# Mutational analysis of a nanobody against a Paracoccaceae VOC family protein

The nanobody covers a largely hydrophobic surface formed by strands of the target, a VOC family protein from a Paracoccaceae bacterium. A helical segment and several loops, including one near the N-terminus, border this patch and supply polar groups. All structures and changes in binding described here come from calculation, not experiment.

Target sequence: MTENFKPQPGQICWNELNASDLEAAKKFYSEVMGWTSQDMPDYQYTLFLNDGVPVAGYMDIAFIADGDQIPPNWFVYLTVANMDEALAKVNSNGGAVMKEPFHVDNMGTIAIVVDAAKAVVGLVEPD

Starting nanobody: QVQLQESGGGLVQPGGSLRLSCAASGTRYGLYFMGWYRQAPGKERELVASIFPFRGNIYAESVEGRFTISRDNVKNTLYLQMNSLKPEDTAMYYCRDLVTESWGQGTQVTVSS

A model of the two together, with the target as the first chain:
């Protein structure tokens, strides 16, 4: 339980709140979940922690393309074993690729897709 | 409690290369929130490079293109590859866990002819 970033295919490996009121979010999740927070200003990001362990991130929705046109949302990253195979299945199962695969050094290959239910989700093939 | 131990520093000529290592133990979430900092005599510690999940790596402007941060979660080790070293890179280099804000003891890098 001490390694939140041991992603296995089929699991969520990370999640982020995209919203426009950080202080309200901090207060809400502190009261509801007992989370604490740690600002990471160099990344324009805030971590939410449970018992000192990072469990989620917060990103100002203004930093997302077209962020003024989407509601606040929780965004997840799902782990896949092989990106090419996953994207082929996305395309053949009523989804679409929104952002083609890109590499994040020291993390893996990421793509952004829209699923068949029209939800936006991240896919990650770990390095 | 996270414990961090740096190694790989030393004396090198301008234009040379070094690879710093930071052995980590006691982390509860792996080496996903890590940084290298340095402190030259008479100056404050400054960020050199950091890793952050899904946000990518950050490098100080003065080292961009010359230094590369990386990690090996199997060996539980953070690295800083330093190429094209300059005298102004002379400093004590520190590994840091960005979440716990823990520091290592440092390793000296000296760039001089």
């Amino acid at each position: 339980m001490t390694e939140n970033f041991k992603p296995q295919p089929g699991q969520i490996c990370w999640n982020e709140l995209n919203a426009s009121d950080l202080e309200a979010a901090k207060k809400f999740y502190s009261e509801v979940m007992g989370w604490t927070s740690q600002d990471m200003p160099d990344y324009q990001y805030t971590l939410f922690l449970n018992d000192g362990v990072p469990v989620a991130g917060y990103m100002d929705i203004a930093f997302i393309a077209d962020g003024d046109q989407i509601p606040p949302n929780w965004f997840v990253y799902l782990t896949v074993a092989n990106m090419d195979e996953a994207l082929a299945k996305v395309n053949s199962n009523g989804g679409a690729v929104m952002k083609e695969p890109f590499h994040v050094d020291n993390m893996g290959t990421i793509a952004i897709v829209v699923d068949a239910a029209k939800a936006v989700v991240g896919l990650v093939e770990p390095d | 409690q996270v414990q961090l131990q740096e190694s790989g520093g030393g004396l090198v000529q301008p234009g040379g290369s070094l690879r710093l290592s930071c052995a980590a133990s006691g982390t509860r979430y792996g080496l996903y929130f890590m940084g290298w900092y340095r402190q030259a005599p008479g100056k404050e510690r400054e960020l050199v490079a950091s890793i952050f999940p899904f946000r990518g790596n950050i490098y100080a402007e003065s080292v961009e293109g010359r230094f590369t941060i990386s990690r090996d979660n199997v060996k539980n080790t953070l690295y800083l590859q330093m190429n094209s070293l300059k005298p102004e890179d002379t400093a004590m280099y520190y590994c840091r866990d960005l979440v716990t804000e823990s520091w290592g003891q440092g390793t000296q890098v000296t760039v001089s002819s």

Residues are numbered sequentially along each chain, not by an antibody numbering scheme. Every mutation is in the binder, and each variant is built on and compared with the baseline, the best design up to that point.

## 1. Tyr29→Phe

Tyr29→Phe in CDR1 decreases predicted affinity. The tyrosine lies against target Val53 and Pro54, whereas phenylalanine contacts Phe5, Trp14 and Pro54. Binder Arg28 loses its salt bridge to target Asp51, and binder Tyr32 its hydrogen bond to the Phe5 backbone. The more hydrophobic ring may settle inward at its neighbors' expense.

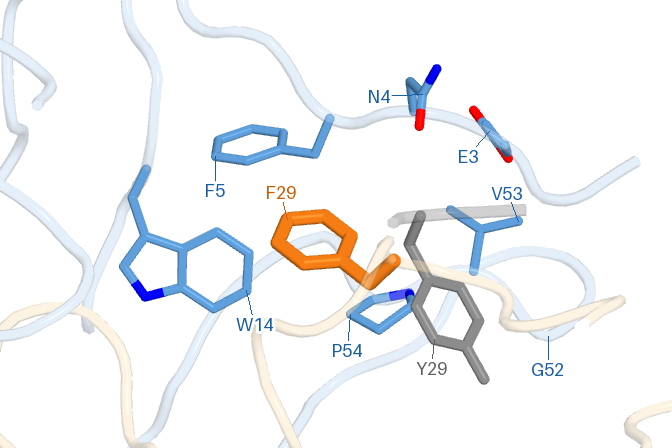
Tyr29→Phe near target Phe5, Trp14, Val53 and Pro54, with the old side chain gray, the new one orange and target residues blue. Here and below, any dashes link polar atoms that lie close in one sampled model; the text goes by what most predictions agree on, which may be fewer bonds.

## 2. Tyr32→Val

The calculation disfavors Tyr32→Val. This CDR1 tyrosine hydrogen-bonds to the backbone of target Phe5 and rests against Phe5 and Met107. The variant cannot be placed reliably on the target, possibly because valine is too short to span those residues.

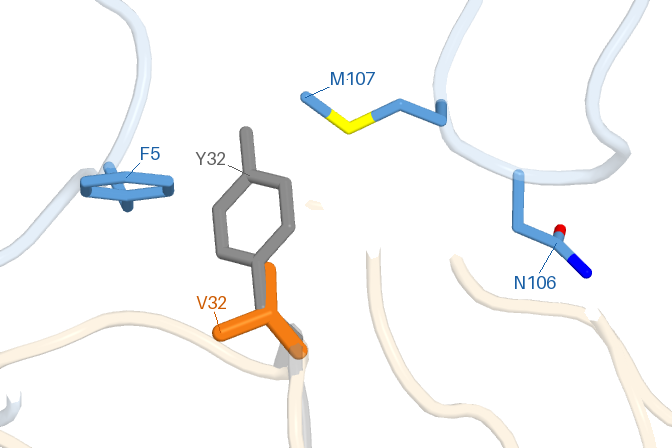
Tyr32→Val beside target Phe5, Asn106 and Met107.

## 3. Phe33→Ile and Phe52→Trp

Together, Phe33→Ile and Phe52→Trp are predicted to bind far worse. In the baseline, Phe33 of CDR1 covers target Phe5, Leu47 and Pro54, while Phe52 of CDR2 meets Met40, Tyr43, Tyr45 and Leu47. No dependable binding geometry emerges, and this variant alone cannot apportion the loss between the mutations.

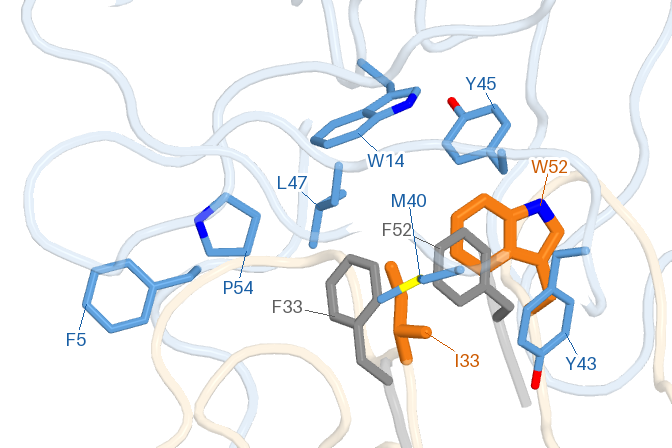
Phe33→Ile and Phe52→Trp among target Phe5, Met40, Tyr43, Tyr45, Leu47 and Pro54.

## 4. Pro53→Tyr

Pro53→Tyr in CDR2 is inferior by the score. Tyrosine keeps the proline's contacts with target Phe5 and Met107 and adds Asn106, and new hydrogen bonds form elsewhere. However, binder Phe54 loses target Tyr77 and Ile110, and binder Tyr32 loses Met107, suggesting that the large ring displaces neighboring aromatics.

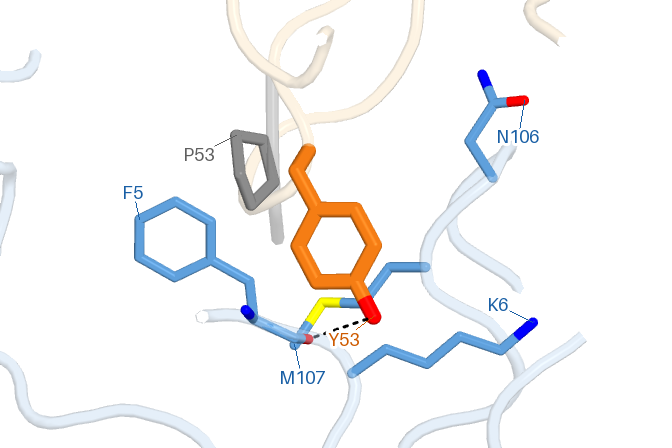
Pro53→Tyr near target Phe5, Asn106 and Met107.

## 5. Ser50→Ala

Ser50→Ala sharply decreases predicted affinity. This CDR2 serine hydrogen-bonds to target Tyr43 through both its backbone and its side chain. Alanine lacks only the hydroxyl, yet the modelled complex becomes uncertain, which points to that group as an anchor.

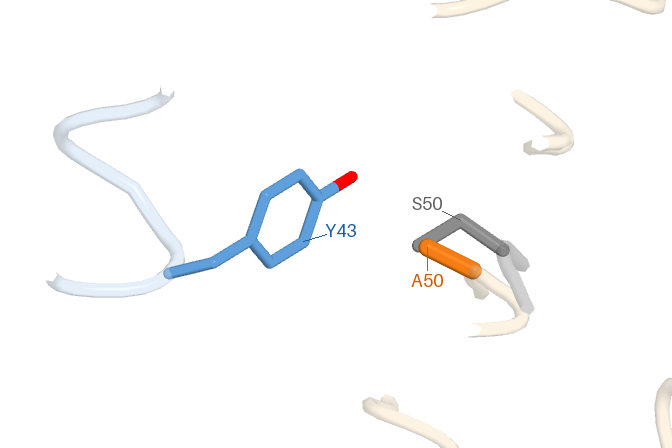
Ser50→Ala beside target Tyr43.

## 6. Phe33→Ile

On its own, Phe33→Ile has a strongly negative predicted effect. No reliable arrangement replaces the ring's contacts with target Phe5, Leu47 and Pro54, so hydrophobicity without a broad, flat side chain appears insufficient. This mutation could account for the result of variant 3, leaving the effect of tryptophan at binder position 52 unknown.

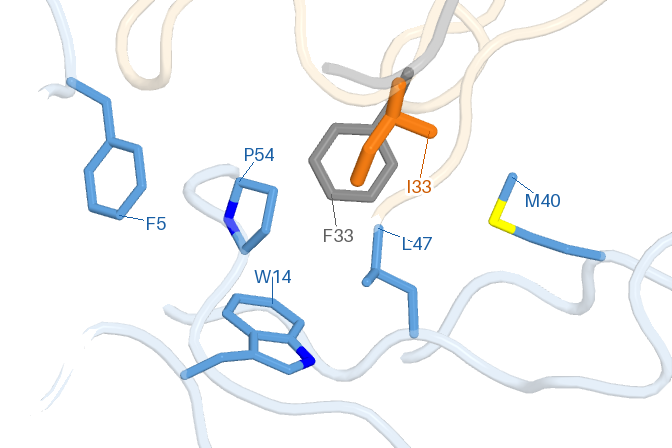
Phe33→Ile among target Phe5, Trp14, Leu47 and Pro54.

## 7. Val99→His

Val99→His in CDR3 is strongly disfavored by the calculation. Valine sits against target Pro54 while its backbone hydrogen-bonds to Gln38. The variant's position on the target is poorly defined, perhaps because a larger, polar ring fits badly in this nonpolar space.

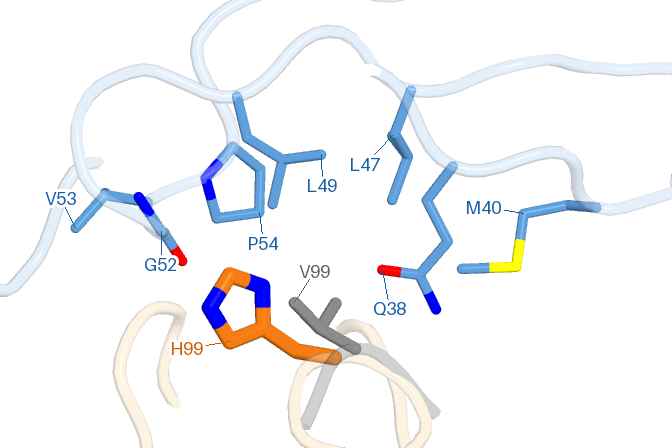
Val99→His laid onto the earlier design's pose, near target Gln38, Leu47, Leu49 and Pro54.

## 8. Tyr29→His

Tyr29→His increases predicted affinity and becomes the baseline. Histidine keeps the contact with target Pro54 but gives up Val53. Binder Tyr32 gains target Pro7 and binder Leu98 gains Met40, although Tyr32 loses Met107 and its hydrogen bond to Phe5, and binder Arg55 loses its salt bridge to Glu16.

These mixed changes do not clearly explain the gain. A small polar ring may suit this edge of the site, and unlike phenylalanine it leaves the salt bridge from binder Arg28 intact.

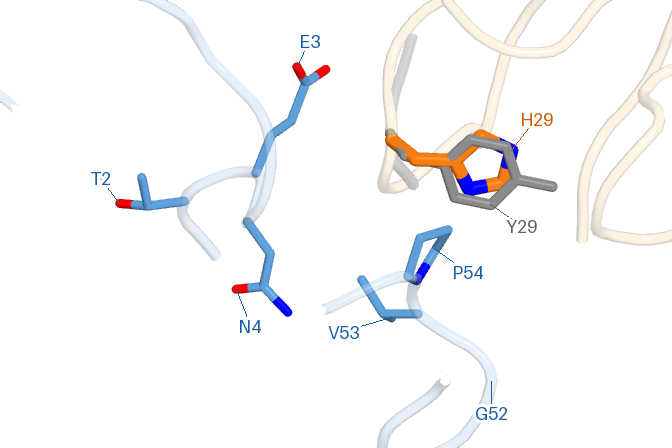
Tyr29→His near target Glu3, Asn4, Val53 and Pro54.

## 9. Val99→Ala

With Val99→Ala, the nanobody is predicted to bind much worse. Alanine only grazes target Pro54 and the nearby Gln38, Met40, Leu47 and Leu49, and binder Leu98 loses its backbone hydrogen bond to Gln38. Contacts gained elsewhere do not compensate. Taken with the histidine variant, this suggests a space that needs a nonpolar side chain of about valine's size.

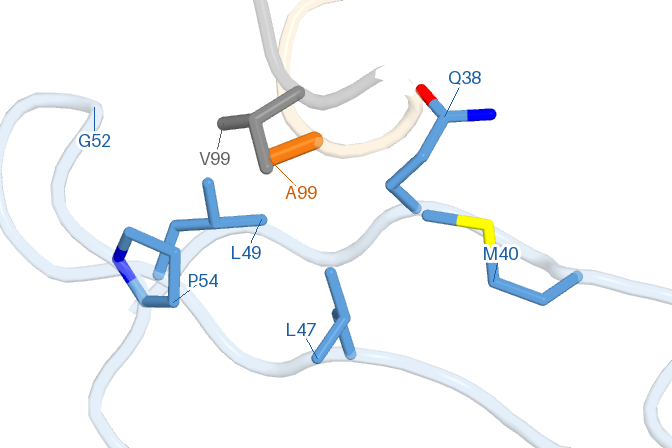
Val99→Ala among target Gln38, Met40, Leu47, Leu49 and Pro54.

## 10. Ser50→Phe

Ser50→Phe is far inferior by the score. As with alanine, the hydroxyl that bonds to target Tyr43 is gone and the complex cannot be modelled with confidence. An aromatic ring appears to be no substitute, and its bulk may also crowd the site.

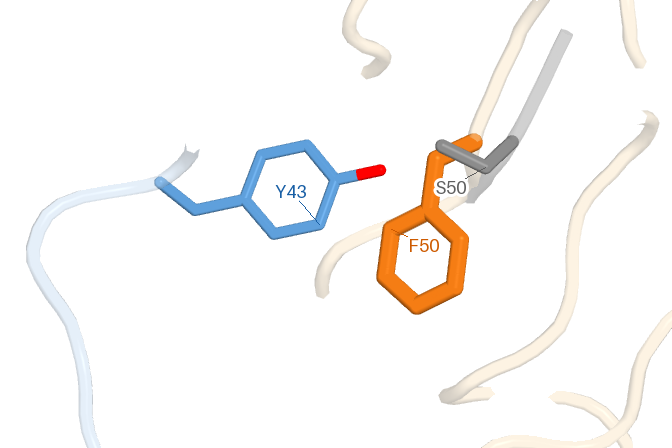
Ser50→Phe beside target Tyr43.

## 11. Arg55→His

Predicted affinity falls steeply with Arg55→His in CDR2. Arginine lies along target Tyr43 and Tyr45; histidine keeps Tyr45, reaches Met59 and hydrogen-bonds to Glu16, but leaves Tyr43. Binder Tyr32, Phe52 and Arg71 also lose contacts. Arginine's length and positive charge may suit these aromatic rings better, since its salt bridge is already absent from the baseline.

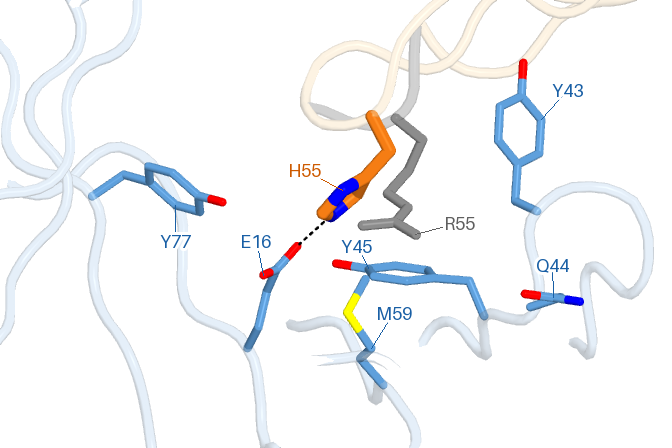
Arg55→His near target Glu16, Tyr43, Tyr45 and Met59.

## 12. Asn57→Ser

The calculation favors Asn57→Ser in CDR2, which joins His29 in the baseline. Asparagine hydrogen-bonds to target Asn106, whereas serine bonds to both Asp105 and Asn106 and fits against Asp105. The shorter side chain probably engages this polar loop more closely, outweighing a lost contact between framework Arg71 of the binder and Asn106.

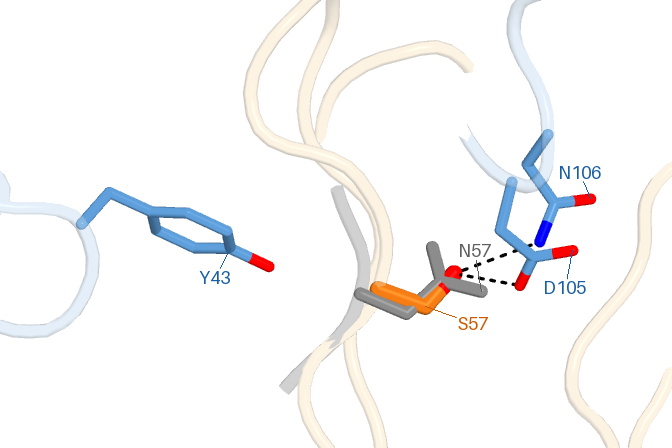
Asn57→Ser beside target Asp105 and Asn106.

## 13. Thr27→Pro

The predicted effect of Thr27→Pro in CDR1 is strongly negative. Threonine merely brushes target Met1 and Glu3, and proline makes no persistent contact. The adjacent binder Arg28, however, loses its hydrogen bond and salt bridge to target Asp51 and its contact with Val53. Proline's restricted backbone probably reshapes the loop that presents the arginine.

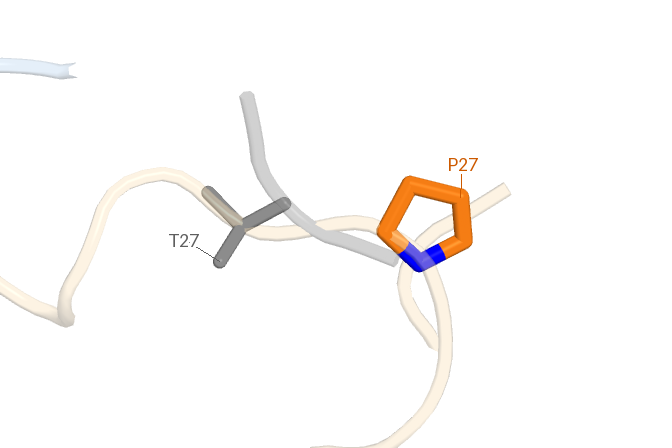
Thr27→Pro, with no target residue close enough to be drawn.

## 14. Phe52→Tyr

Phe52→Tyr is predicted to bind worse. Both rings contact target Met40, Tyr43, Tyr45 and Leu47, so the losses appear elsewhere: binder Arg28 gives up its salt bridge, His29 its contact with target Pro54, and Val99 its backbone bond to target Gln38. Accommodating a hydroxyl in this hydrophobic patch may shift the binder slightly.

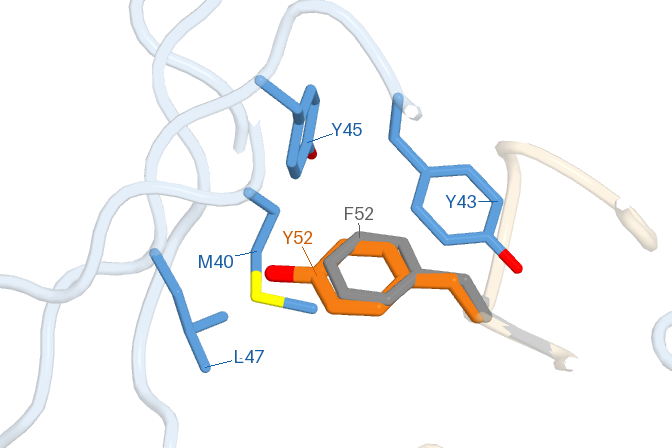
Phe52→Tyr among target Met40, Tyr43, Tyr45 and Leu47.

## 15. Arg28→Lys and Gly56→Tyr

The combination of Arg28→Lys and Gly56→Tyr decreases predicted affinity. Lysine keeps the contact with target Val53 and the bond to the Asp51 backbone and adds Thr2, but forms no salt bridge. In CDR2, tyrosine rests on target Val104, which glycine scarcely reaches, and binder Ser57 trades its close fit against Asp105 for a backbone hydrogen bond. Neither mutation can be singled out as the cause.

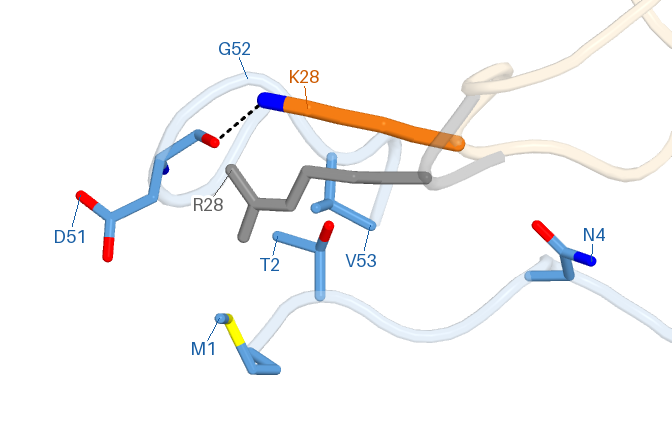
Arg28→Lys near target Thr2, Asp51 and Val53.

## 16. Phe52→Met and Gly56→His

Phe52→Met with Gly56→His leaves predicted affinity essentially unchanged, and the baseline is retained. Methionine holds target Met40, Tyr43 and Tyr45 but loses Leu47. Histidine gains target Val104, and binder Ser57 makes the same trade as in variant 15. The mutations may each be neutral or may offset one another.

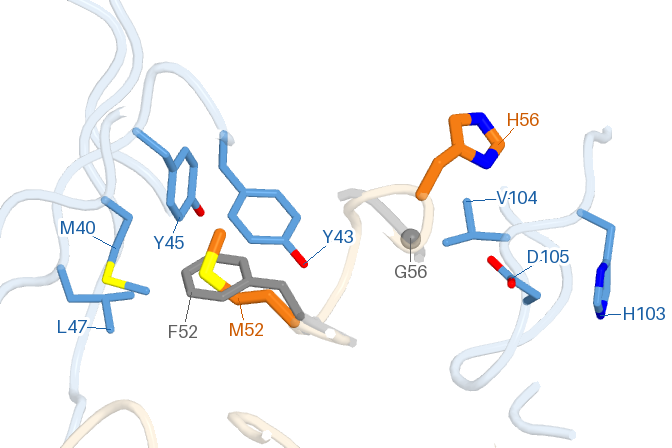
Phe52→Met and Gly56→His near target Met40, Tyr43, Tyr45, Leu47 and Val104.

## 17. Ser50→Thr and Leu98→Glu

Ser50→Thr paired with Leu98→Glu is heavily disfavored by the calculation. Threonine preserves the hydrogen bonding to target Tyr43 and adds a nonpolar contact with it. In CDR3, glutamate keeps the backbone bond to target Gln38 but loses leucine's contact with Met40. A charge beside that methionine could be costly, as could crowding by threonine's methyl group, and the pair does not distinguish these explanations.

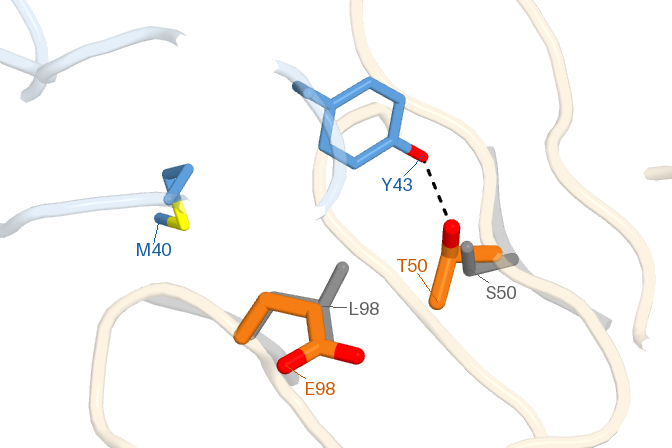
Ser50→Thr and Leu98→Glu beside target Tyr43 and Met40.

## 18. Phe52→Met and Pro53→Ile

Phe52→Met with Pro53→Ile is superior by the score, and both mutations are carried forward. Methionine here keeps all of phenylalanine's partners, including target Leu47, while isoleucine extends the proline's contact with target Phe5 to Trp14. Binder Tyr32 regains target Met107, although binder Leu98 loses Met40. Aliphatic side chains may fill this surface without the displacement seen with tyrosine at position 53, but neither mutation is tested alone.

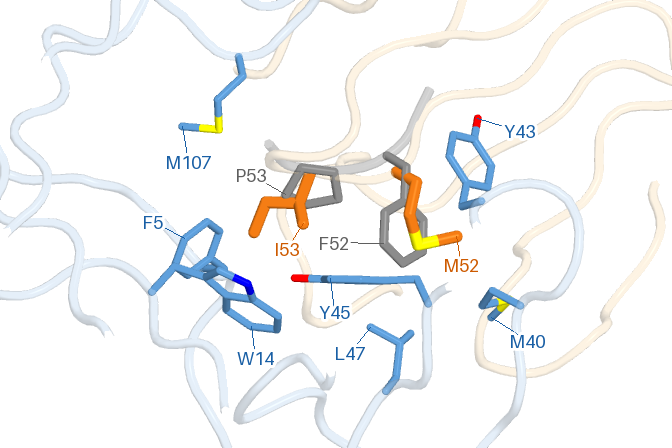
Phe52→Met and Pro53→Ile among target Phe5, Trp14, Met40, Tyr43, Tyr45 and Leu47.

## Final design and interface requirements

The best design overall is variant 18, which carries Tyr29→His, Phe52→Met, Pro53→Ile and Asn57→Ser. It is predicted to bind far better than the starting nanobody, and its interface is modelled with confidence.

Final nanobody: QVQLQESGGGLVQPGGSLRLSCAASGTRHGLYFMGWYRQAPGKERELVASIMIFRGSIYAESVEGRFTISRDNVKNTLYLQMNSLKPEDTAMYYCRDLVTESWGQGTQVTVSS

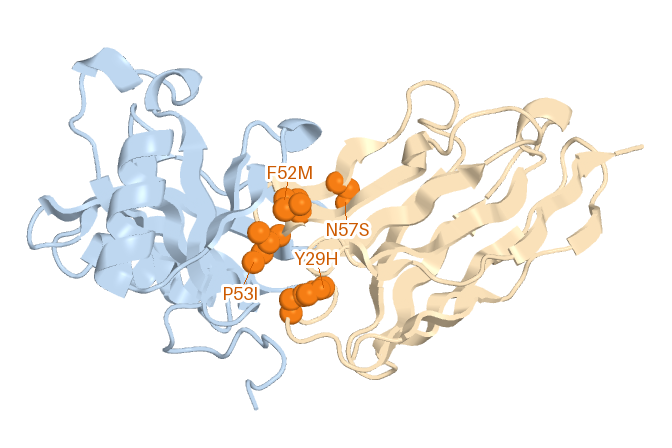
The whole final complex, with the target pale blue, the binder pale orange and side chains that differ from the start shown as orange spheres.

At the center of the site, the predictions favor closely fitted hydrophobic side chains. These are aromatic rings at binder positions 32 and 33, over target Phe5, Met107, Leu47 and Pro54, and a valine at 99 against Pro54. Binder Met52 and Ile53 are favored as a pair, covering target Met40, Tyr43, Tyr45 and Trp14. Binder Phe54, never mutated, makes extensive contacts around target Trp14, Tyr77 and Ile110.

Around this core, the predictions favor small polar side chains: binder Ser50 bonding to target Tyr43, Ser57 engaging Asp105 and Asn106, and His29 beside Pro54. They also favor keeping binder Arg55 along target Tyr43 and Tyr45, Arg28 within reach of the Asp51 backbone, and the CDR3 backbone bonded to Gln38. Neither starting salt bridge survives in the final model, so fit and hydrogen bonding appear to matter more than those charge pairs.

The calculations argue against proline at binder position 27, phenylalanine at 29, tyrosine at 52 or 53, and histidine at 55. They likewise disfavor replacing the rings at 32 and 33 with smaller branched side chains, removing the hydroxyl at 50, and exchanging Val99 for a smaller or a bulkier polar residue.